User: The target is an IraD/Gp25-like domain-containing protein from Actinomycetota.

Target sequence: MAFQKSRKLYLVPSTFGDEYDPDFAPQPSSLEELPDIEPWLKRFVVNLLEIWIGQRAPQQLSRWCHRAIYQELVRKIGSISTLPRVRKIYRSQPIEGVEEVTVTLRFGDRIRSLVLRFEGVDKRWLCTELFLI

Starting nanobody, numbered sequentially along the chain: QVQLQESGGGSVQPGGSLTLSCAASGYTFSTSDMGWFRQAPGKENEGVAAIDYEDGSTTYADSVKGRFTISRDNAKDTVYLRMNSLKPEDTAIYYCASLLLNDLSGYGVTYWGQGTQVTVSS

Here is the predicted structure of the unmutated complex.
């Protein structure tokens, strides 16, 4: 029984505008063209935290980050001194091909939230929002 | 710097038992979730067991449930894997791991040990 592909994934041009070229815009991917989000997301979060403590080169995530997000990641190298514990990962899909993610992190006795957004484009997940609150 | 050193591997007959130990050094052991993974020849790495640092809860792969027990001794910075009723399919290199994500996927491993060989021969 063939699995039915019904629609193109949502693409949100937000903070991409400075270098956006509509003739070469990222192409939305169907869910079947994308990696399974759960294992991919876990790897992304671990790599992100390792970059923030200065133990991983940020270039290893450059293909998975919008340029503005990658620049923010580079600014935050070494911004945490110890690896936090990942407590919970919450996901929602506001539309197909968009993942909104909140990761709760324990930094000693303080809890903070890492907020992420991913869009499925060009057969990969691309991080389009990243902030720690 | 975190270092993980496994010991306790070896050869055993089917039905036998072994206990693996992993001595950790570094300041994060008492707040790190820990796990055991294995890689058999020609196969992908597989999560075996994990243990939560806060409440000590454990997770096991279906293939080892009831036979293997993970435990930890925070005073000795050591995690253990007691393996009973060993089968030839348990033959693998076993790796101790420090986890950011407490699951058996392997995606949340931050530090790996060097591995210890377990061989179960018929």
């Amino acid at each position: 029984m063939a699995f039915q592909k019904s629609r193109k994934l949502y693409l949100v041009p937000s903070t991409f505008g400075d270098e956006y070229d509509p003739d070469f815009a990222p192409q939305p991917s169907s869910l079947e063209e994308l990696p399974d989000i759960e294992p991919w997301l876990k790897r992304f979060v671990v790599n992100l935290l390792e970059i923030w403590i200065g133990q991983r080169a940020p270039q290893q995530l450059s293909r998975w980050c919008h340029r503005a997000i990658y620049q923010e990641l580079v600014r935050k190298i070494g911004s945490i001194s110890t690896l936090p514990r990942v407590r919970k990962i919450y996901r929602s899909q506001p539309i197909e091909g968009v993942e909104e993610v909140t990761v709760t992190l324990r930094f000693g006795d303080r809890i903070r939230s890492l907020v992420l957004r991913f869009e499925g484009v060009d057969k990969r997940w691309l991080c389009t929002e990243l902030f720690l609150i | 710097q975190v270092q993980l050193q496994e010991s306790g591997g070896g050869s055993v007959q089917p039905g036998g038992s072994l206990t693996l130990s992993c001595a950790a050094s570094g300041y994060t052991f008492s707040t790190s979730d820990m796990g055991w993974f294995r890689q058999a020849p020609g196969k992908e790495n597989e999560g075996v067991a994990a243990i939560d640092y806060e409440d000590g809860s454990t997770t096991y792969a279906d293939s080892v449930k009831g036979r293997f027990t993970i435990s930890r001794d925070n005073a000795k910075d050591t995690v253990y894997l007691r393996m009973n009723s060993l089968k030839p399919e348990d033959t693998a290199i076993y790796y101790c791991a420090s986890l950011l994500l407490n699951d058996l996927s392997g995606y949340g491993v931050t530090y790996w040990g060097q591995g210890t060989q377990v061989t179960v021969s018929s």

The structures and outcomes discussed here are all model-based predictions, and none has been tested experimentally.

Is the Y107D variant predicted to be the better binder here?

Expert: Yes, predicted far better, and it becomes the baseline. With Tyr107 in CDR3, the starting nanobody has no reliably modelled position on the target. With Asp107 it settles into place, and the new residue rests against the target's Pro39, Lys42 and Arg43, with a backbone hydrogen bond to Arg43. A smaller polar side chain may fit this basic helical patch more easily than an aromatic ring, though without a trustworthy starting pose that is only an inference.

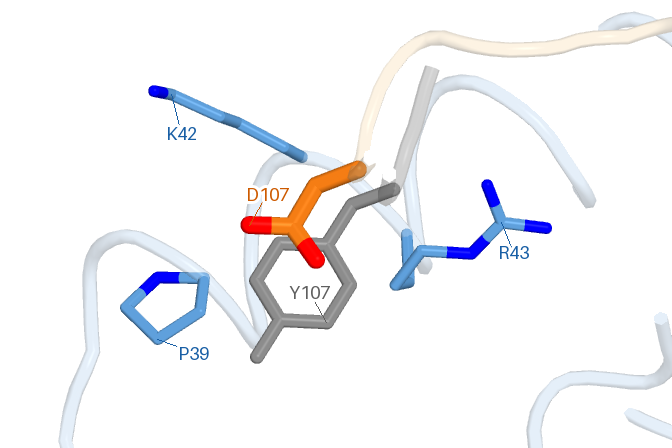
Y107D beside the target's Pro39, Lys42 and Arg43, with the old side chain in gray, the new one in orange and target residues in blue. Throughout, dashed lines are the polar contacts of just the one model drawn; the text counts only contacts that most of the models share.

User: Is predicted binding better after D52L, or not?

Expert: No, it's predicted to be far worse, so Asp52 stays. This CDR2 aspartate forms a salt bridge with Arg85, on a strand of the target, whereas Leu52 makes no consistent contact. Leucine is fairly similar in shape but has no charge to offer the arginine, which suggests that the ion pair is an important anchor.

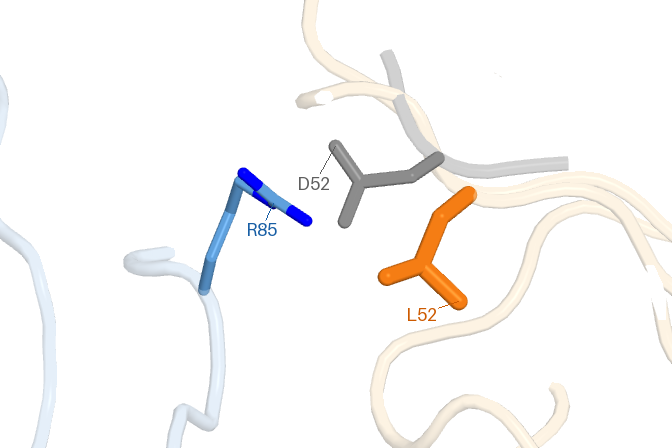
D52L and the target's Arg85.

User: Pick the right word for the D103A variant's predicted binding: stronger or weaker?

Expert: Weaker, by a large margin, and the baseline is unchanged. Asp103 in CDR3 makes a salt bridge with the target's Lys42. With alanine there, the nanobody can no longer be placed on the target with confidence. A methyl group cannot pair with lysine, so the substitution probably removes an interaction that holds the loop against the helix.

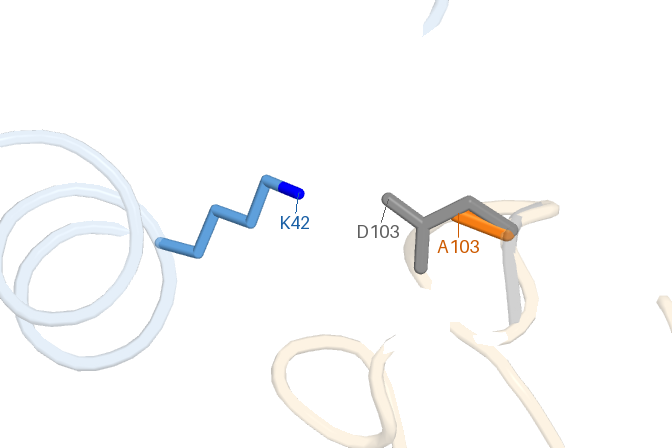
D103A near the target's Lys42, with the variant laid onto the earlier design's pose.

User: Is the S105A variant predicted to strengthen or weaken binding to the target?

Expert: Predicted to weaken it, so Ser105 is kept. This CDR3 serine only grazes the target's Lys42, and Ala105 has no lasting contact. Elsewhere, the binder's Leu100 gains packing with the target's Val86 but loses its backbone hydrogen bond to it. The binder's Thr110 settles against Val46, while Asp107 stops packing against Arg43. These scattered shifts suggest that the serine hydroxyl helps shape the loop.

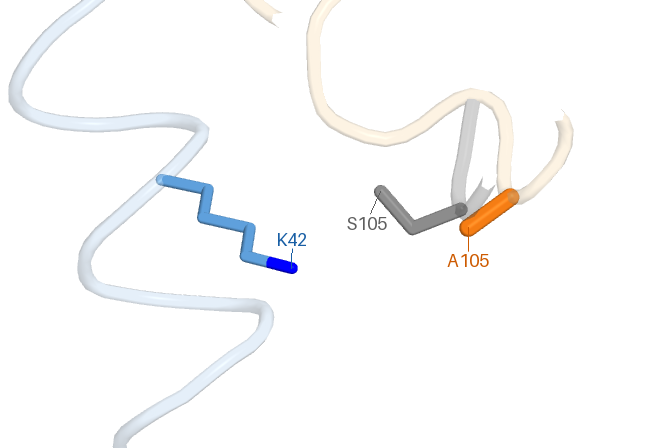
S105A and the target's Lys42.

User: Is the T110H variant predicted to be the better binder here?

Expert: Yes, predicted better, and it is the new baseline. Thr110 in CDR3 only brushes the target's Val46, Glu50 and Leu83. His110 lies against Glu50 and Leu83 and forms a hydrogen bond to Gln55. The imidazole ring reaches farther than threonine and combines a flat face with polar nitrogens, which plausibly suits this mixed polar and nonpolar surface.

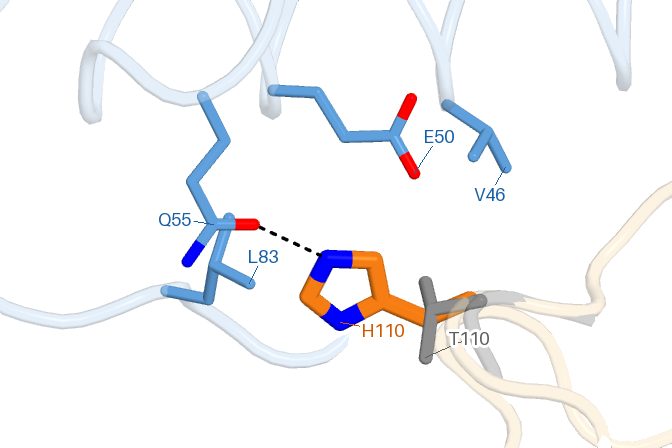
T110H among the target's Val46, Glu50, Gln55 and Leu83.

User: Is predicted binding better after L101I, or not?

Expert: Better, yes, so the baseline now includes Ile101. Leu101 in CDR3 sits against the target's Lys42, Val86 and Ile89. Isoleucine keeps Lys42 and Val86 but trades Ile89 for Val46. Meanwhile the binder's Tyr53 gains a hydrogen bond to the target's Arg106, and its Leu100 loses the backbone hydrogen bond to Val86. The two side chains are the same size, so the likely advantage is shape: branching nearer the backbone may fit better between the target's helix and strand.

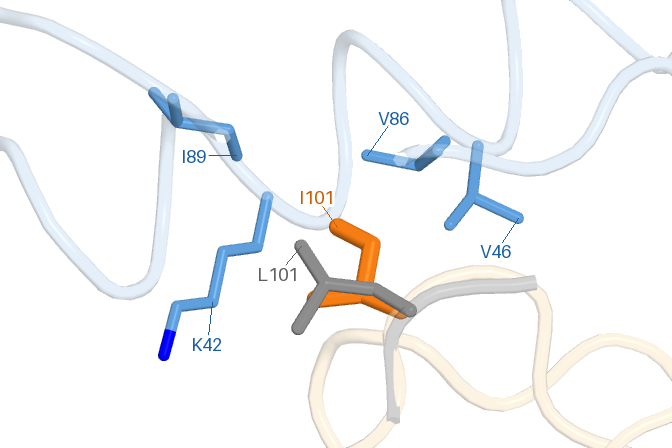
L101I with the target's Lys42, Val46, Val86 and Ile89.

User: Which word fits the H110K variant's predicted binding: stronger or weaker?

Expert: Weaker, so His110 remains. In the current baseline, histidine hydrogen bonds to the target's Glu50 and Gln55 and nestles against Glu50 and Leu83. Lysine forms a salt bridge with Glu50 and keeps the Gln55 bond and the Leu83 contact, but it gives up the packing with Glu50. The binder also loses the hydrogen bonds from its Tyr53 to Arg106 and from its Tyr111 to Gln55. A new salt bridge is no guarantee of a gain, and here a flexible chain may support the surrounding contacts less well than a rigid ring.

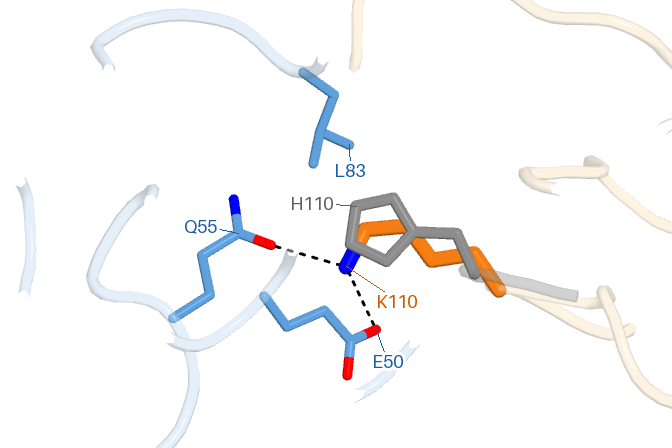
H110K beside the target's Glu50, Gln55 and Leu83.

User: Is the E54D variant predicted to strengthen or weaken binding to the target?

Expert: Neither; predicted binding stays about the same, and the baseline keeps Glu54. This CDR2 glutamate forms salt bridges with the target's Arg85 and Arg106. Aspartate, one carbon shorter, only just reaches Arg85, and the binder's Tyr53 also loses its hydrogen bond to Arg106. The contacts alone don't explain why this costs so little, but these particular links appear dispensable.

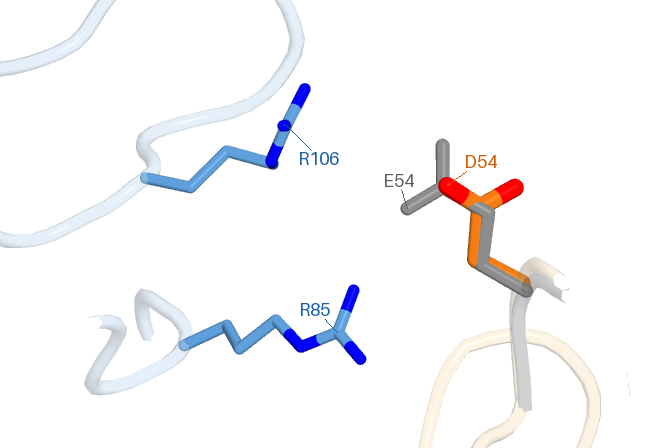
E54D with the target's Arg85 and Arg106.

User: Is the Y53L variant predicted to be the better binder here?

Expert: No, predicted comparable, so Tyr53 stays. The CDR2 tyrosine leans on the target's Arg85 and hydrogen bonds to Arg106. Leucine keeps only the Arg85 contact, and the binder's Glu54 loses its salt bridge with Arg106. In CDR3, Leu100 picks up a contact with the target's Leu49 and regains its backbone hydrogen bond to Val86. Either those gains offset the losses, or a nonpolar surface against Arg85 is most of what this position needs.

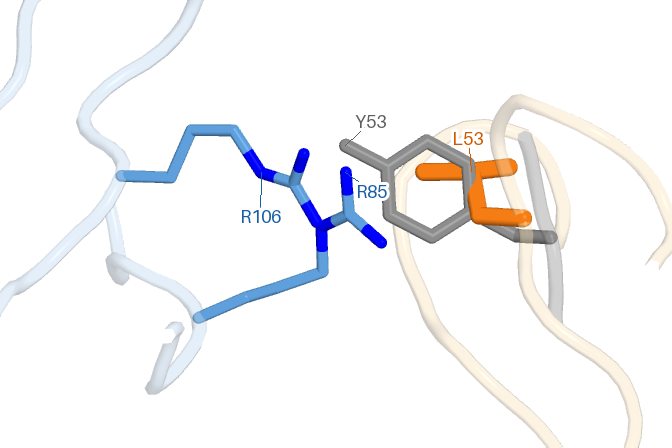
Y53L with the target's Arg85 and Arg106.

User: Is predicted binding better after D107Q, or not?

Expert: Not better; it's essentially unchanged, and Asp107 is retained. In the current baseline, Asp107 lies against the target's Pro39, Lys42 and Arg43 and makes a salt bridge with Arg43. Gln107 touches the same residues, with a backbone hydrogen bond to Arg43 in place of the salt bridge. The binder's Leu100 recovers its backbone bond to Val86, while His110 loses its hydrogen bond to Glu50. Since a neutral residue does about as well, fit seems to matter more than charge at 107.

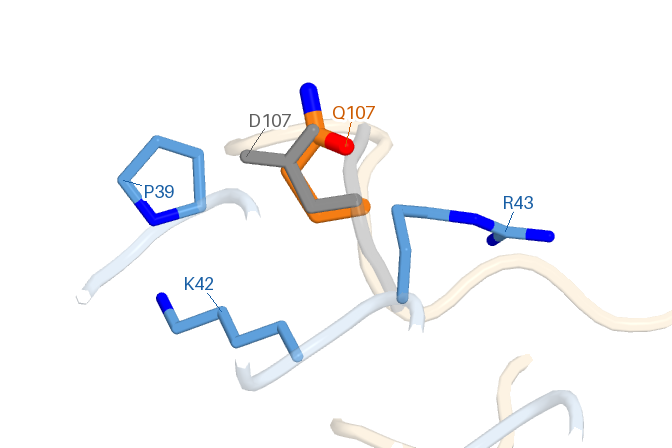
D107Q beside the target's Pro39, Lys42 and Arg43.

User: Stronger or weaker: what is predicted for the D103N variant's binding?

Expert: Weaker, so the baseline keeps Asp103. Asparagine has nearly the same size and shape as aspartate, yet the salt bridge with the target's Lys42 dwindles to a glancing contact. Together with the larger predicted loss for alanine, this points to the negative charge as what matters at 103. A neutral polar group appears to be only a partial stand-in.

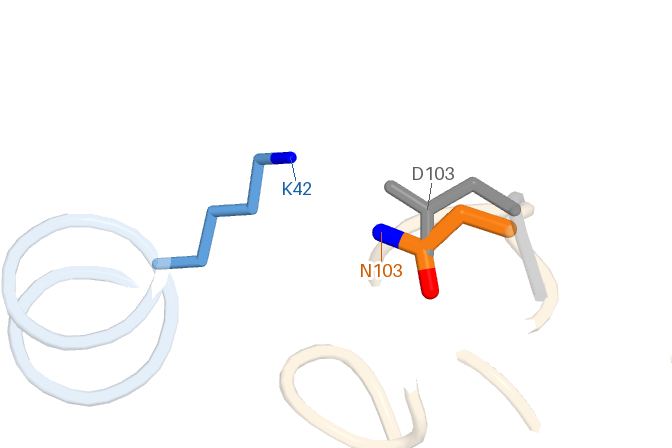
D103N and the target's Lys42.

User: Is the L100I variant predicted to strengthen or weaken binding to the target?

Expert: Neither; predicted binding is about level, and Leu100 stays. Both leucine and isoleucine at this CDR3 position sit against the target's Val46 and Leu83. The binder's Tyr53 loses its hydrogen bond to Arg106, with no evident cost. This hydrophobic patch seems to accept either branching pattern, whereas neighboring position 101 distinguishes between them.

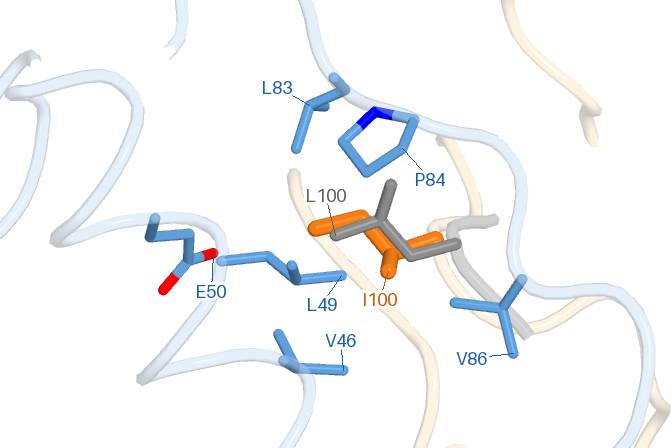
L100I among the target's Val46, Leu49, Glu50, Leu83, Pro84 and Val86.

User: Is the G108S variant predicted to be the better binder here?

Expert: No, predicted worse, so Gly108 is kept. The CDR3 glycine lightly touches the target's Val46, and serine adds only a faint contact with Lys42. The neighboring Asp107 stops packing against Lys42, and the binder's Tyr53 loses its bond to Arg106. Glycine takes up little room and allows backbone angles that other residues disfavor, so even a small side chain may disturb how the loop meets the helix.

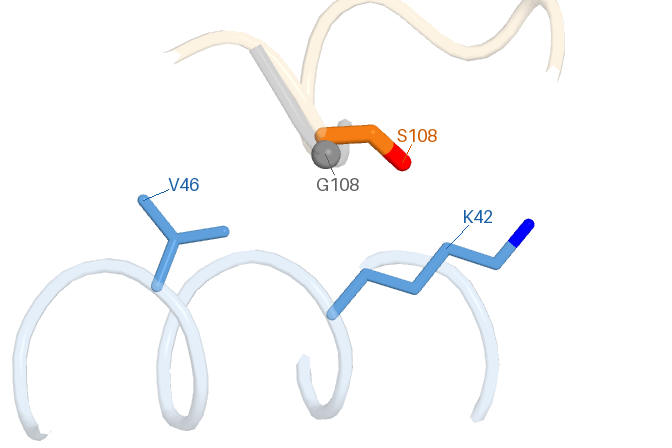
G108S near the target's Lys42 and Val46.

User: Is predicted binding better after D107N, or not?

Expert: Not better; it's about the same, so Asp107 remains. Asn107 keeps the contacts with the target's Pro39, Lys42 and Arg43, and has a backbone hydrogen bond to Arg43 instead of the salt bridge. The bond from the binder's Tyr53 to Arg106 also drops out. Like glutamine, asparagine suggests that the charge at 107 is optional. The same swap is costly at 103, so aspartates near the same lysine can play quite different roles.

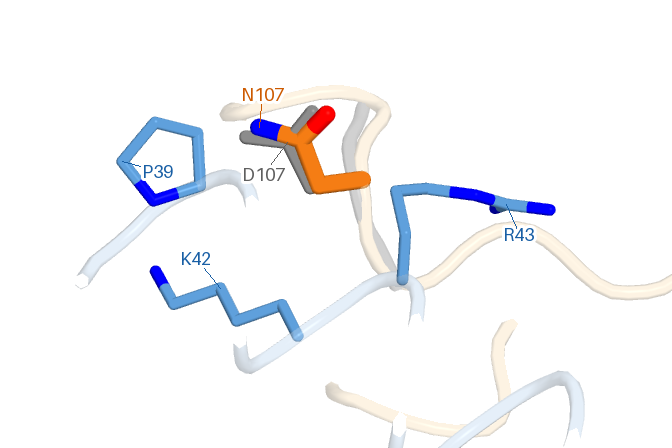
D107N beside the target's Pro39, Lys42 and Arg43.

User: Pick the word for the D33K variant's predicted binding: stronger or weaker?

Expert: Weaker, and the baseline keeps Asp33. This CDR1 aspartate forms a salt bridge with the target's Arg85, and lysine instead brings a positive charge close to that arginine. The binder's Glu54 gains packing against Arg85, but Tyr53 loses both its contact there and its bond to Arg106. Replacing attraction with repulsion is the likely cause, though the lost acid and the added base cannot be weighed separately.

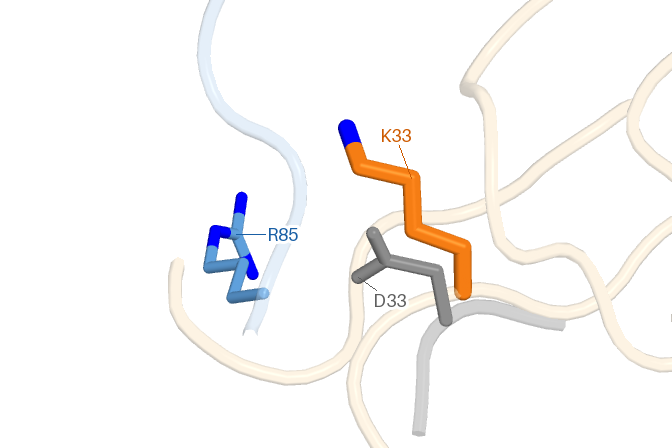
D33K and the target's Arg85.

User: Which design is best overall?

Expert: The one combining Y107D, T110H and L101I. It is predicted to bind far better than the starting nanobody, and its interface is modelled with confidence.

Its sequence is: QVQLQESGGGSVQPGGSLTLSCAASGYTFSTSDMGWFRQAPGKENEGVAAIDYEDGSTTYADSVKGRFTISRDNAKDTVYLRMNSLKPEDTAIYYCASLLINDLSGDGVHYWGQGTQVTVSS

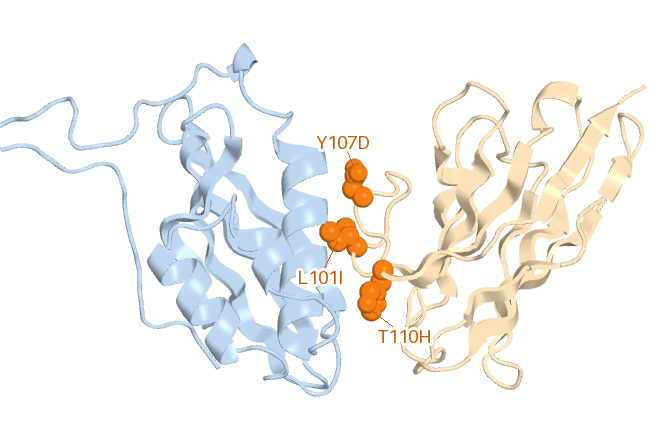
The whole final complex, with the target in pale blue, the binder in pale orange and the side chains that differ from the start as orange spheres.

User: What does this target want from a binder?

Expert: The predictions favor acids facing its basic residues, with hydrophobic packing in between. The clearest anchors are the binder's Asp52 and Asp33 at the target's Arg85, and Asp103 at Lys42. Between them, the target's Val46, Leu83 and Val86 suit branched aliphatic side chains: leucine or isoleucine at binder position 100, and preferably isoleucine at 101.

At binder position 107, against the target's Pro39, Lys42 and Arg43, the predictions favor a modest polar residue, with aspartate, asparagine and glutamine about equal. At 110 they favor histidine, which meets the target's Glu50, Gln55 and Leu83 while the neighboring Tyr111 also hydrogen bonds to Gln55. The binder's Ser105 and Gly108 are best kept despite their slight contacts, probably for the shape of the loop. Positions 53 and 54 are more forgiving, and their links to the target's Arg106 appear optional.

The predictions argue against removing the charge at 52 or 103, placing a positive charge near the target's Arg85, returning to tyrosine at 107, or trading the ring at 110 for lysine just to gain a salt bridge.